Side-chain substitutions in a minibinder against a PTS EIIB domain

The binder covers a patch of loops and neighbouring helices on a PTS EIIB type-3 domain-containing protein from Mycoplasmatota. This surface includes a loop rich in serine and glycine, a stretch bearing lysines and a histidine, and several exposed hydrophobic side chains.

Target sequence: MKVLLICSGGMSTQILISSLEKEASKLNLDNFSAKAIGTNEIEEFEGDFDIVLVAPQIKHKYSQIEEFAASKNKKIYQIQITEYSPIGASKLIQNILKTMES

The starting design is a 91-residue minibinder that meets this surface mainly through its first two helices.

Starting sequence: SLSMEEIAEQFWAFQDRVEGVPLTSEQRRNLNQLDVALHYAVNDYVLGKLSDDEFAKVFGKKIRDIGLSESFLELVREYGPEFAAFVEKAQ

In silico complex, binder last:
């Protein structure tokens, strides 16, 4: 499962990605990967992904990112504030999986 | 008083507005420190089930411990005036 996180950057993004990778490993999710890009990189993004995550810092850009995801026929999930933390990553991975099965 | 969500959203609005802005090494360092501080303050909120007032105090202490430069504070005033009010009250 390839996760594309849209964010404003920063060290907290890498901490969250690391936490998601750890949670995916605990669940034995083989081939899990996560990558982060800024909103200014969306139009030129050519990589493969299964789901788009919207970071809390850019919640106000959800509609723009939703159009991007829909244009690629991919799922989208809005990260909740309490999921954007090391302890919240376990709930986040579960909600990602639920979104993929919907 | 502000909730955890309001404080986090004010910082994140500032962070988003400075995305792509050329920052000095000192400004970048302070932004990274503040980003990490918020991340772990939210983590403490979720873990400890802090009230909004307790969150504001915890995050405020992390801000004071960083010792934000005047150069960075000017950046916050320019790009995040709502968040600037919180930062100045925390000092």
């Amino acid at each position: 499962m390839k996760v594309l996180l849209i964010c404003s950057g920063g060290m907290s993004t890498q901490i969250l990605i690391s936490s998601l990778e750890k949670e995916a490993s605990k669940l034995n999710l083989d081939n899990f990967s996560a990558k982060a890009i800024g909103t200014n990189e969306i139009e030129e993004f050519e990589g493969d992904f299964d789901i788009v995550l919207v970071a809390p810092q850019i919640k106000h850009k959800y509609s723009q990112i939703e159009e991007f995801a829909a244009s690629k026929n991919k799922k989208i999930y809005q990260i909740q504030i309490t999921e954007y933390s090391p302890i919240g990553a376990s709930k986040l991975i579960q909600n990602i999986l639920k979104t993929m099965e919907s | 008083s502000l909730s955890m969500e309001e404080i986090a959203e004010q910082f994140w609005a500032f962070q988003d507005r400075v995305e792509g802005v050329p920052l000095t090494s000192e400004q970048r360092r302070n932004l990274n420190q503040l980003d990490v501080a918020l991340h772990y303050a939210v983590n403490d909120y979720v873990l400890g089930k802090l009230s909004d007032d307790e969150f504001a105090k915890v995050f405020g202490k992390k801000i004071r411990d960083i010792g934000l430069s005047e150069s960075f504070l000017e950046l916050v005033r320019e790009y995040g005036p709502e968040f600037a009010a919180f930062v100045e009250k925390a000092q």

All structures and binding outcomes here are computed, and none has been measured. Each step alters the parent, meaning the best design so far. Target residues are labelled as such, and all others belong to the binder.

Step 1 combines E19->H and Y40->F. Loop residue E19 rests against target S8, and Y40 in helix 2 lies on target I15 and P86. Predicted binding is greatly reduced. H19 hydrogen-bonds to target N40 and the backbone of target S8, but F40 has no lasting contact and D16 loses its hydrogen bond to target H60. The new bonds may come at the expense of the fit elsewhere.

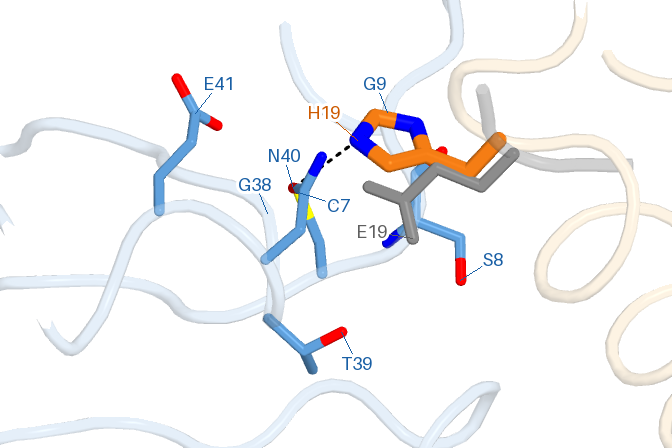
E19->H beside target S8, G9 and N40, with the old side chain gray, the new one orange and target residues blue. Only one of the repeated predictions is pictured each time, with dashes for its possible hydrogen bonds; the description keeps to bonds found in a majority of the models.

Step 2 makes M4->Q and D16->E in helix 1. M4 touches target I81, while D16 hydrogen-bonds to target S8 and H60 and forms a salt bridge with target K61. The variant ranks far lower. It cannot be placed reliably on the target, so no contacts are available to explain why.

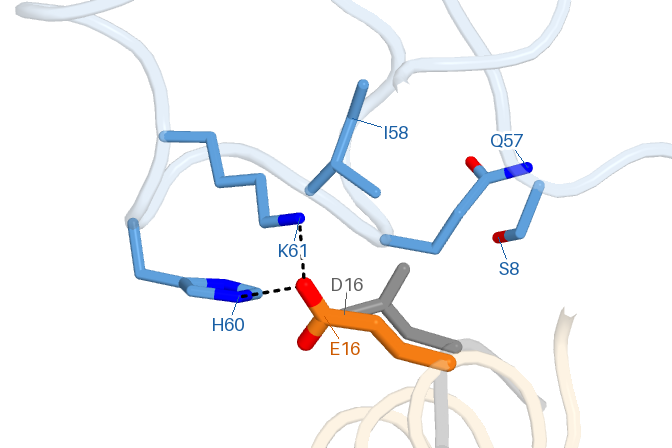
D16->E near target S8, H60 and K61.

Step 3 pairs E9->L with E19->F. E9 in helix 1 grazes target I81, and E19 meets target S8. The pair comes out behind in the prediction. L9 settles on target I81 and F19 spreads across target S8, G9, G38 and N40, yet D16 again loses its bond to target H60, and H39 no longer packs against target Y84. The added packing seems to disturb more useful contacts.

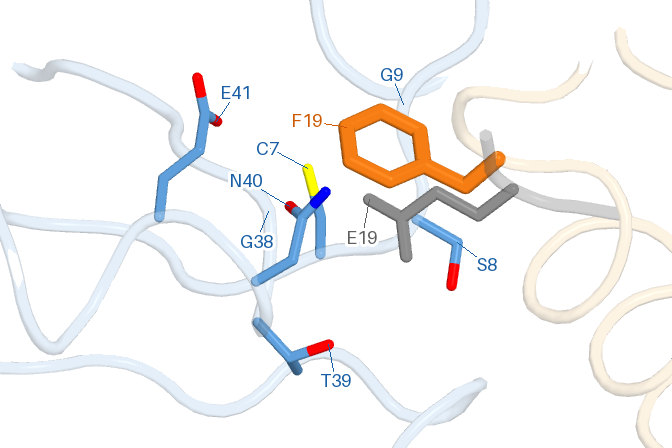
E19->F with target S8, G9, G38 and N40.

Step 4 tries Q15->N and E19->Y. Q15 in helix 1 brushes target S8, G9, G10 and Q57, close to where E19 meets target S8. The calculation strongly disfavors the result. Y19 hydrogen-bonds to target E41 and the backbone of target G38, N15 stays marginal, and E9 gains a salt bridge with target K59. These contacts do not account for the drop.

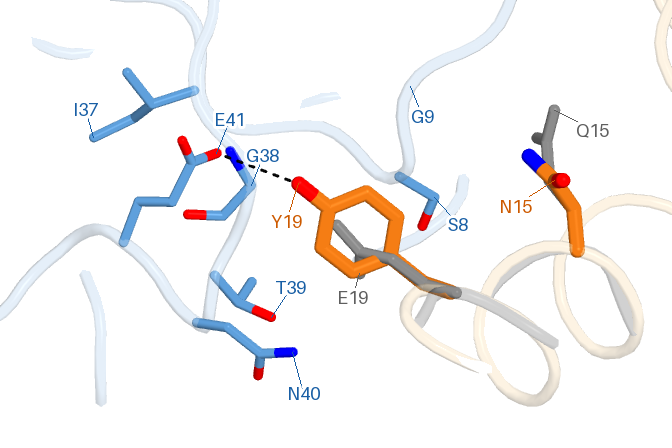
E19->Y and Q15->N near target S8, G38, N40 and E41.

Step 5 introduces E19->D, shortening the side chain on target S8, and V36->F, enlarging a helix 2 residue on target M11. This design underperforms badly in silico and has no dependable docked arrangement. Lost reach or crowding could be responsible.

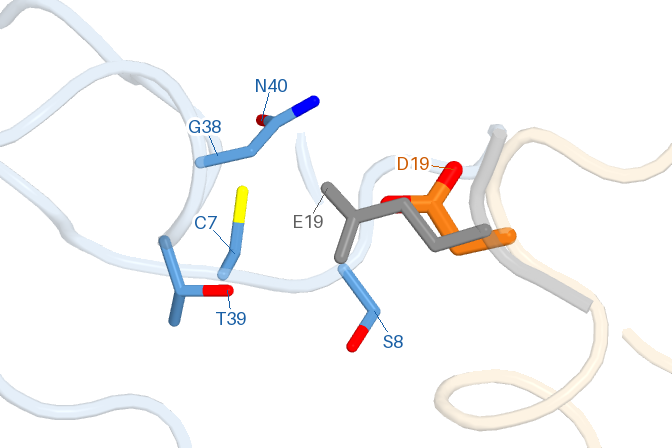
E19->D beside target S8, G38 and N40.

Step 6 applies E9->I and Q15->L to polar residues that only skim the surface, E9 at target I81 and Q15 around target S8 and Q57. Predicted binding is sharply reduced. The binder's placement becomes uncertain, leaving the cause unclear.

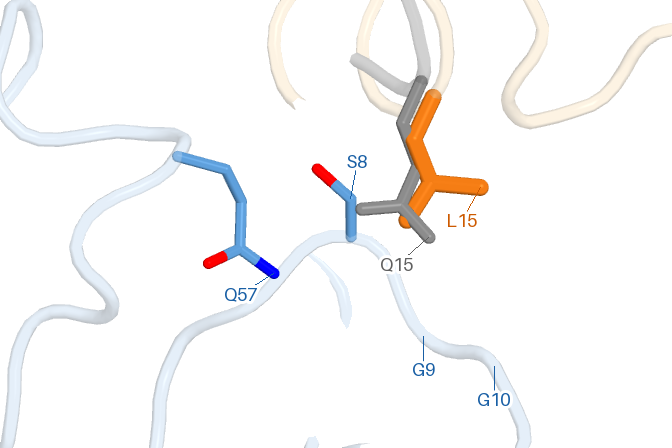
Q15->L with target S8, G9, G10 and Q57.

Step 7 joins Q15->M, at the edge of the target S8 loop, with V36->L, which faces target M11. It ranks lower than the parent. L36 keeps its partner and M15 remains peripheral, but D16 loses its hydrogen bond to target S8 and E19 loses its contact there. A looser hold on that loop is a plausible cause.

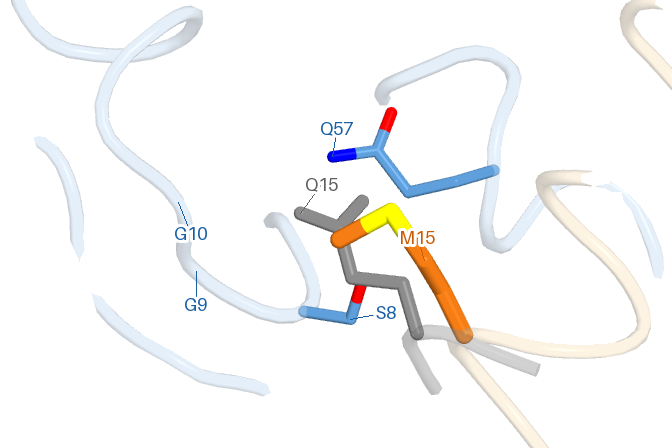
Q15->M near target S8, G9, G10 and Q57.

Step 8 makes D16->Q and N43->E. D16 bonds to target S8, H60 and K61, while N43 in helix 2 lies along target S85, P86 and I87 and hydrogen-bonds to the backbone of the last. The variant falls far behind in the prediction, with no trustworthy binding geometry. Disrupting either set of polar contacts might be enough.

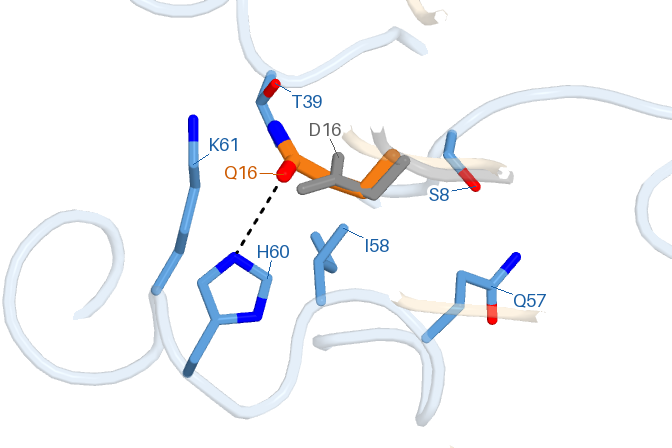
D16->Q among target S8, I58, H60 and K61.

Step 9 combines Q15->N, by the target S8 loop, with N43->I, at the residue bonded to the backbone of target I87. It is heavily disfavored by the calculation, and the complex is poorly defined. An isoleucine side chain cannot form that hydrogen bond, which may contribute.

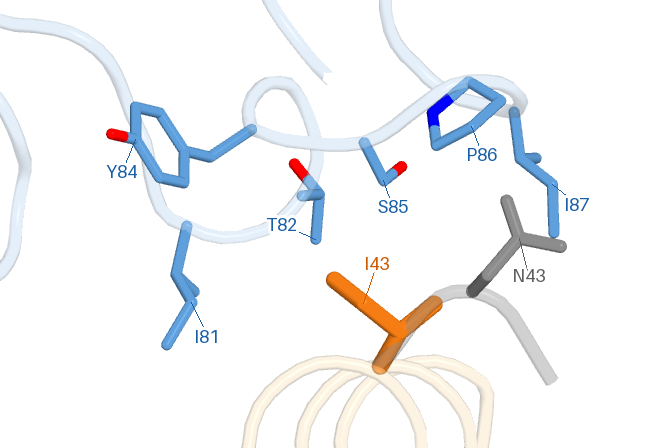
N43->I beside target S85, P86 and I87.

Step 10 tries E5->L and V42->D. E5 in helix 1 leans on target I81, which V42 in helix 2 just reaches. The design ranks much lower and finds no reliable position. A new charge near that isoleucine could be costly, though neither substitution is tested alone.

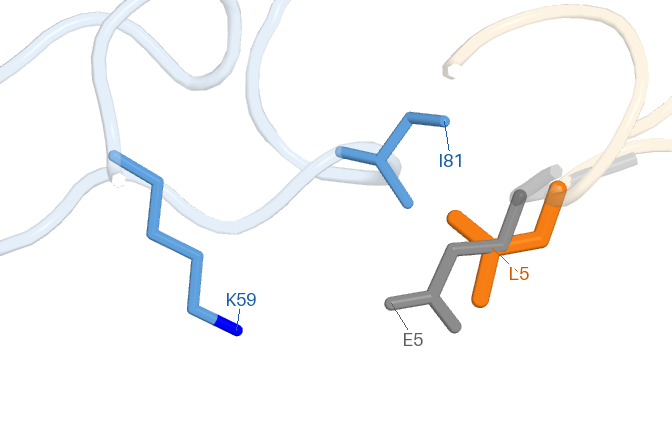
E5->L with target K59 and I81.

Step 11 pairs W12->Y with D16->W. W12 in helix 1 covers target P56, Q57 and I81, and D16 makes its polar links to target S8, H60 and K61. Predicted binding is greatly improved, and both substitutions pass into the new parent. Y12 keeps the same partners, while W16 lies against target I58, H60 and K61 and still hydrogen-bonds to the histidine. Contacts also appear between A8 and target I81, V36 and target I15, and Y45 and target T82. Tryptophan probably buries enough surface to offset the lost salt bridge, and the smaller ring at 12 may let the helices settle closer, but the credit belongs to the pair.

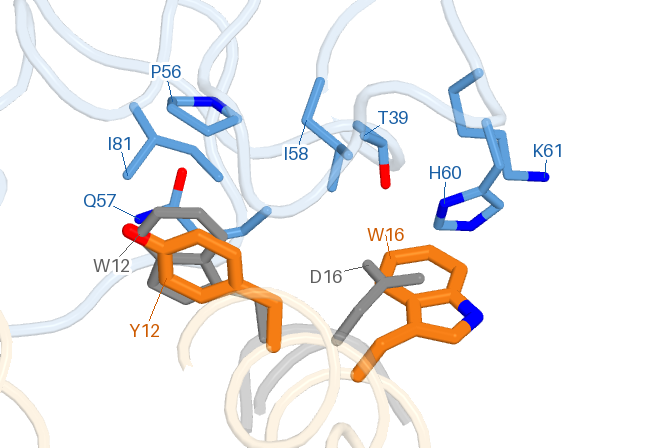
D16->W and W12->Y with target P56, Q57, I58, H60, K61 and I81.

Step 12 introduces H39->M and A85->E. H39 in helix 2 sits among target S12, I15, Y84, S85 and P86, hydrogen-bonding to the tyrosine's backbone, whereas A85 in helix 5 has no regular target partner. The variant outperforms the parent in silico and replaces it, carrying both substitutions forward. M39 gives up the hydrogen bond but keeps those neighbours and adds target L16. A flexible nonpolar chain likely suits this partly hydrophobic site. E85 stays off the interface, although an indirect contribution is possible.

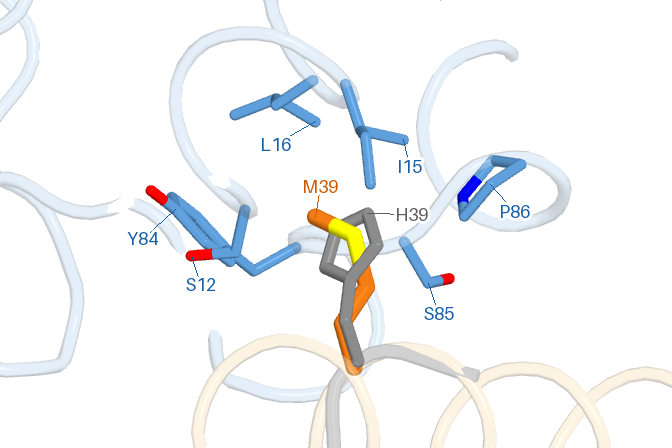
H39->M among target S12, I15, L16, Y84, S85 and P86.

Step 13 makes Y12->D and L47->H. Y12 spans target P56, Q57 and I81, and L47 in helix 2 touches target I87. The result ranks far lower. D12 retains only target Q57, H47 hardly reaches target I87, and E5 leaves target I81. Lost hydrophobic packing is the likely reason.

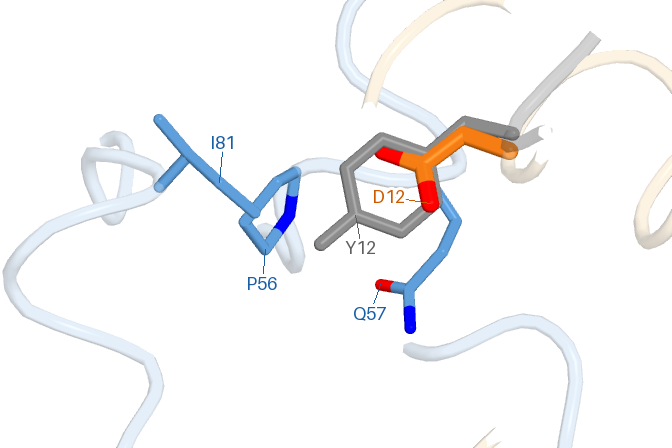
Y12->D beside target P56, Q57 and I81.

Step 14 combines Q15->M with W16->E. Q15 lightly contacts target S8, G9 and Q57, and W16 covers target I58, H60 and K61. Predicted binding is severely reduced, and the docking is unresolved. Glutamate at 16 also features in step 2, suggesting that a negative charge near target K61 is not sufficient.

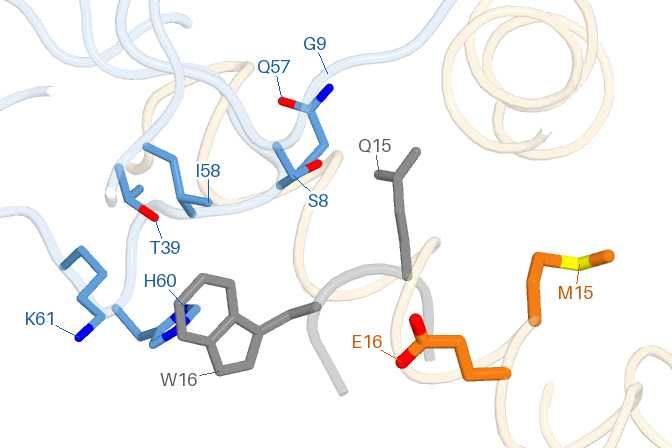
W16->E and Q15->M, laid onto the parent's pose, near target S8, Q57, I58, H60 and K61.

Step 15 tries Y12->T, removing the ring on target P56, Q57 and I81, and N43->Q, lengthening the amide along target S85, P86 and I87. The calculation strongly disfavors this pair. T12 touches only target Q57, and Q43 keeps the backbone hydrogen bond but leaves target P86. E5, M39 and V46 lose target I81, L16 and I87, respectively. As in step 13, a small residue at 12 appears unable to span the site.

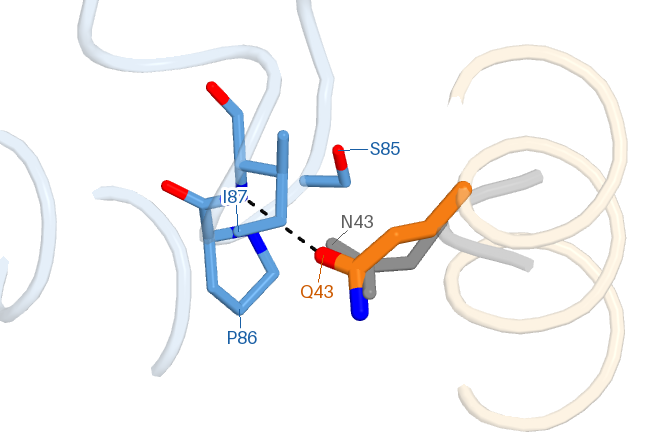
N43->Q with target S85, P86 and I87.

Step 16 applies Y40->F and Y45->F in helix 2, where Y40 rests on target P86 and Y45 now only grazes target T82. Predicted binding is essentially unchanged, and the parent is retained. F40 and F45 pack against those same partners, while E9 loses its salt bridge with target K59. Neither hydroxyl seems important here, which tentatively points to E19->H as the problem in step 1.

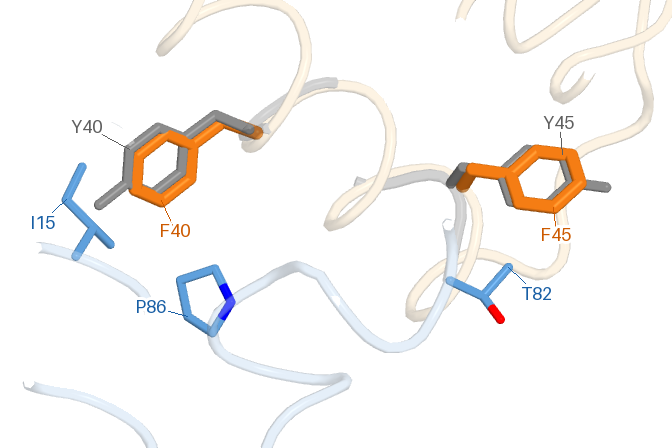
Y40->F and Y45->F near target I15, T82 and P86.

The best design overall comes from step 12. It carries W12->Y, D16->W, H39->M and A85->E, ranks far higher than the start, and has a confidently predicted interface.

Final sequence: SLSMEEIAEQFYAFQWRVEGVPLTSEQRRNLNQLDVALMYAVNDYVLGKLSDDEFAKVFGKKIRDIGLSESFLELVREYGPEFAEFVEKAQ

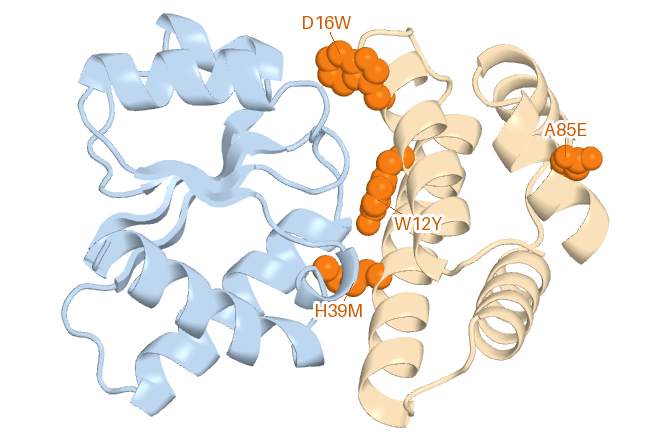
The whole final complex, with the target pale blue, the binder pale orange and side chains that differ from the start as orange spheres.

On helix 1, the predictions favor an aromatic pair: tyrosine at 12 across target P56, Q57 and I81, and tryptophan at 16 against target I58, H60 and K61. M4, E5 and A8 add packing around target I81. On helix 2, they favor methionine at 39 reaching target I15 and L16, valine at 36 on target M11, and nonpolar residues at 46 and 47 over target I87. Short polar side chains supply hydrogen bonds, from D35 to target S12 and from N43 to the backbone of target I87. Positions 40 and 45 accept tyrosine or phenylalanine.

The predictions disfavor variants with a small polar residue at 12, glutamate or glutamine at 16, a larger residue at 36, or any of the tested replacements for Q15, E19 and N43. Because substitutions come in pairs, each of these cautions is an inference. Extra contacts from position 19 toward target G38, N40 and E41 never coincide with better predicted binding, so the calculations favor keeping glutamate there.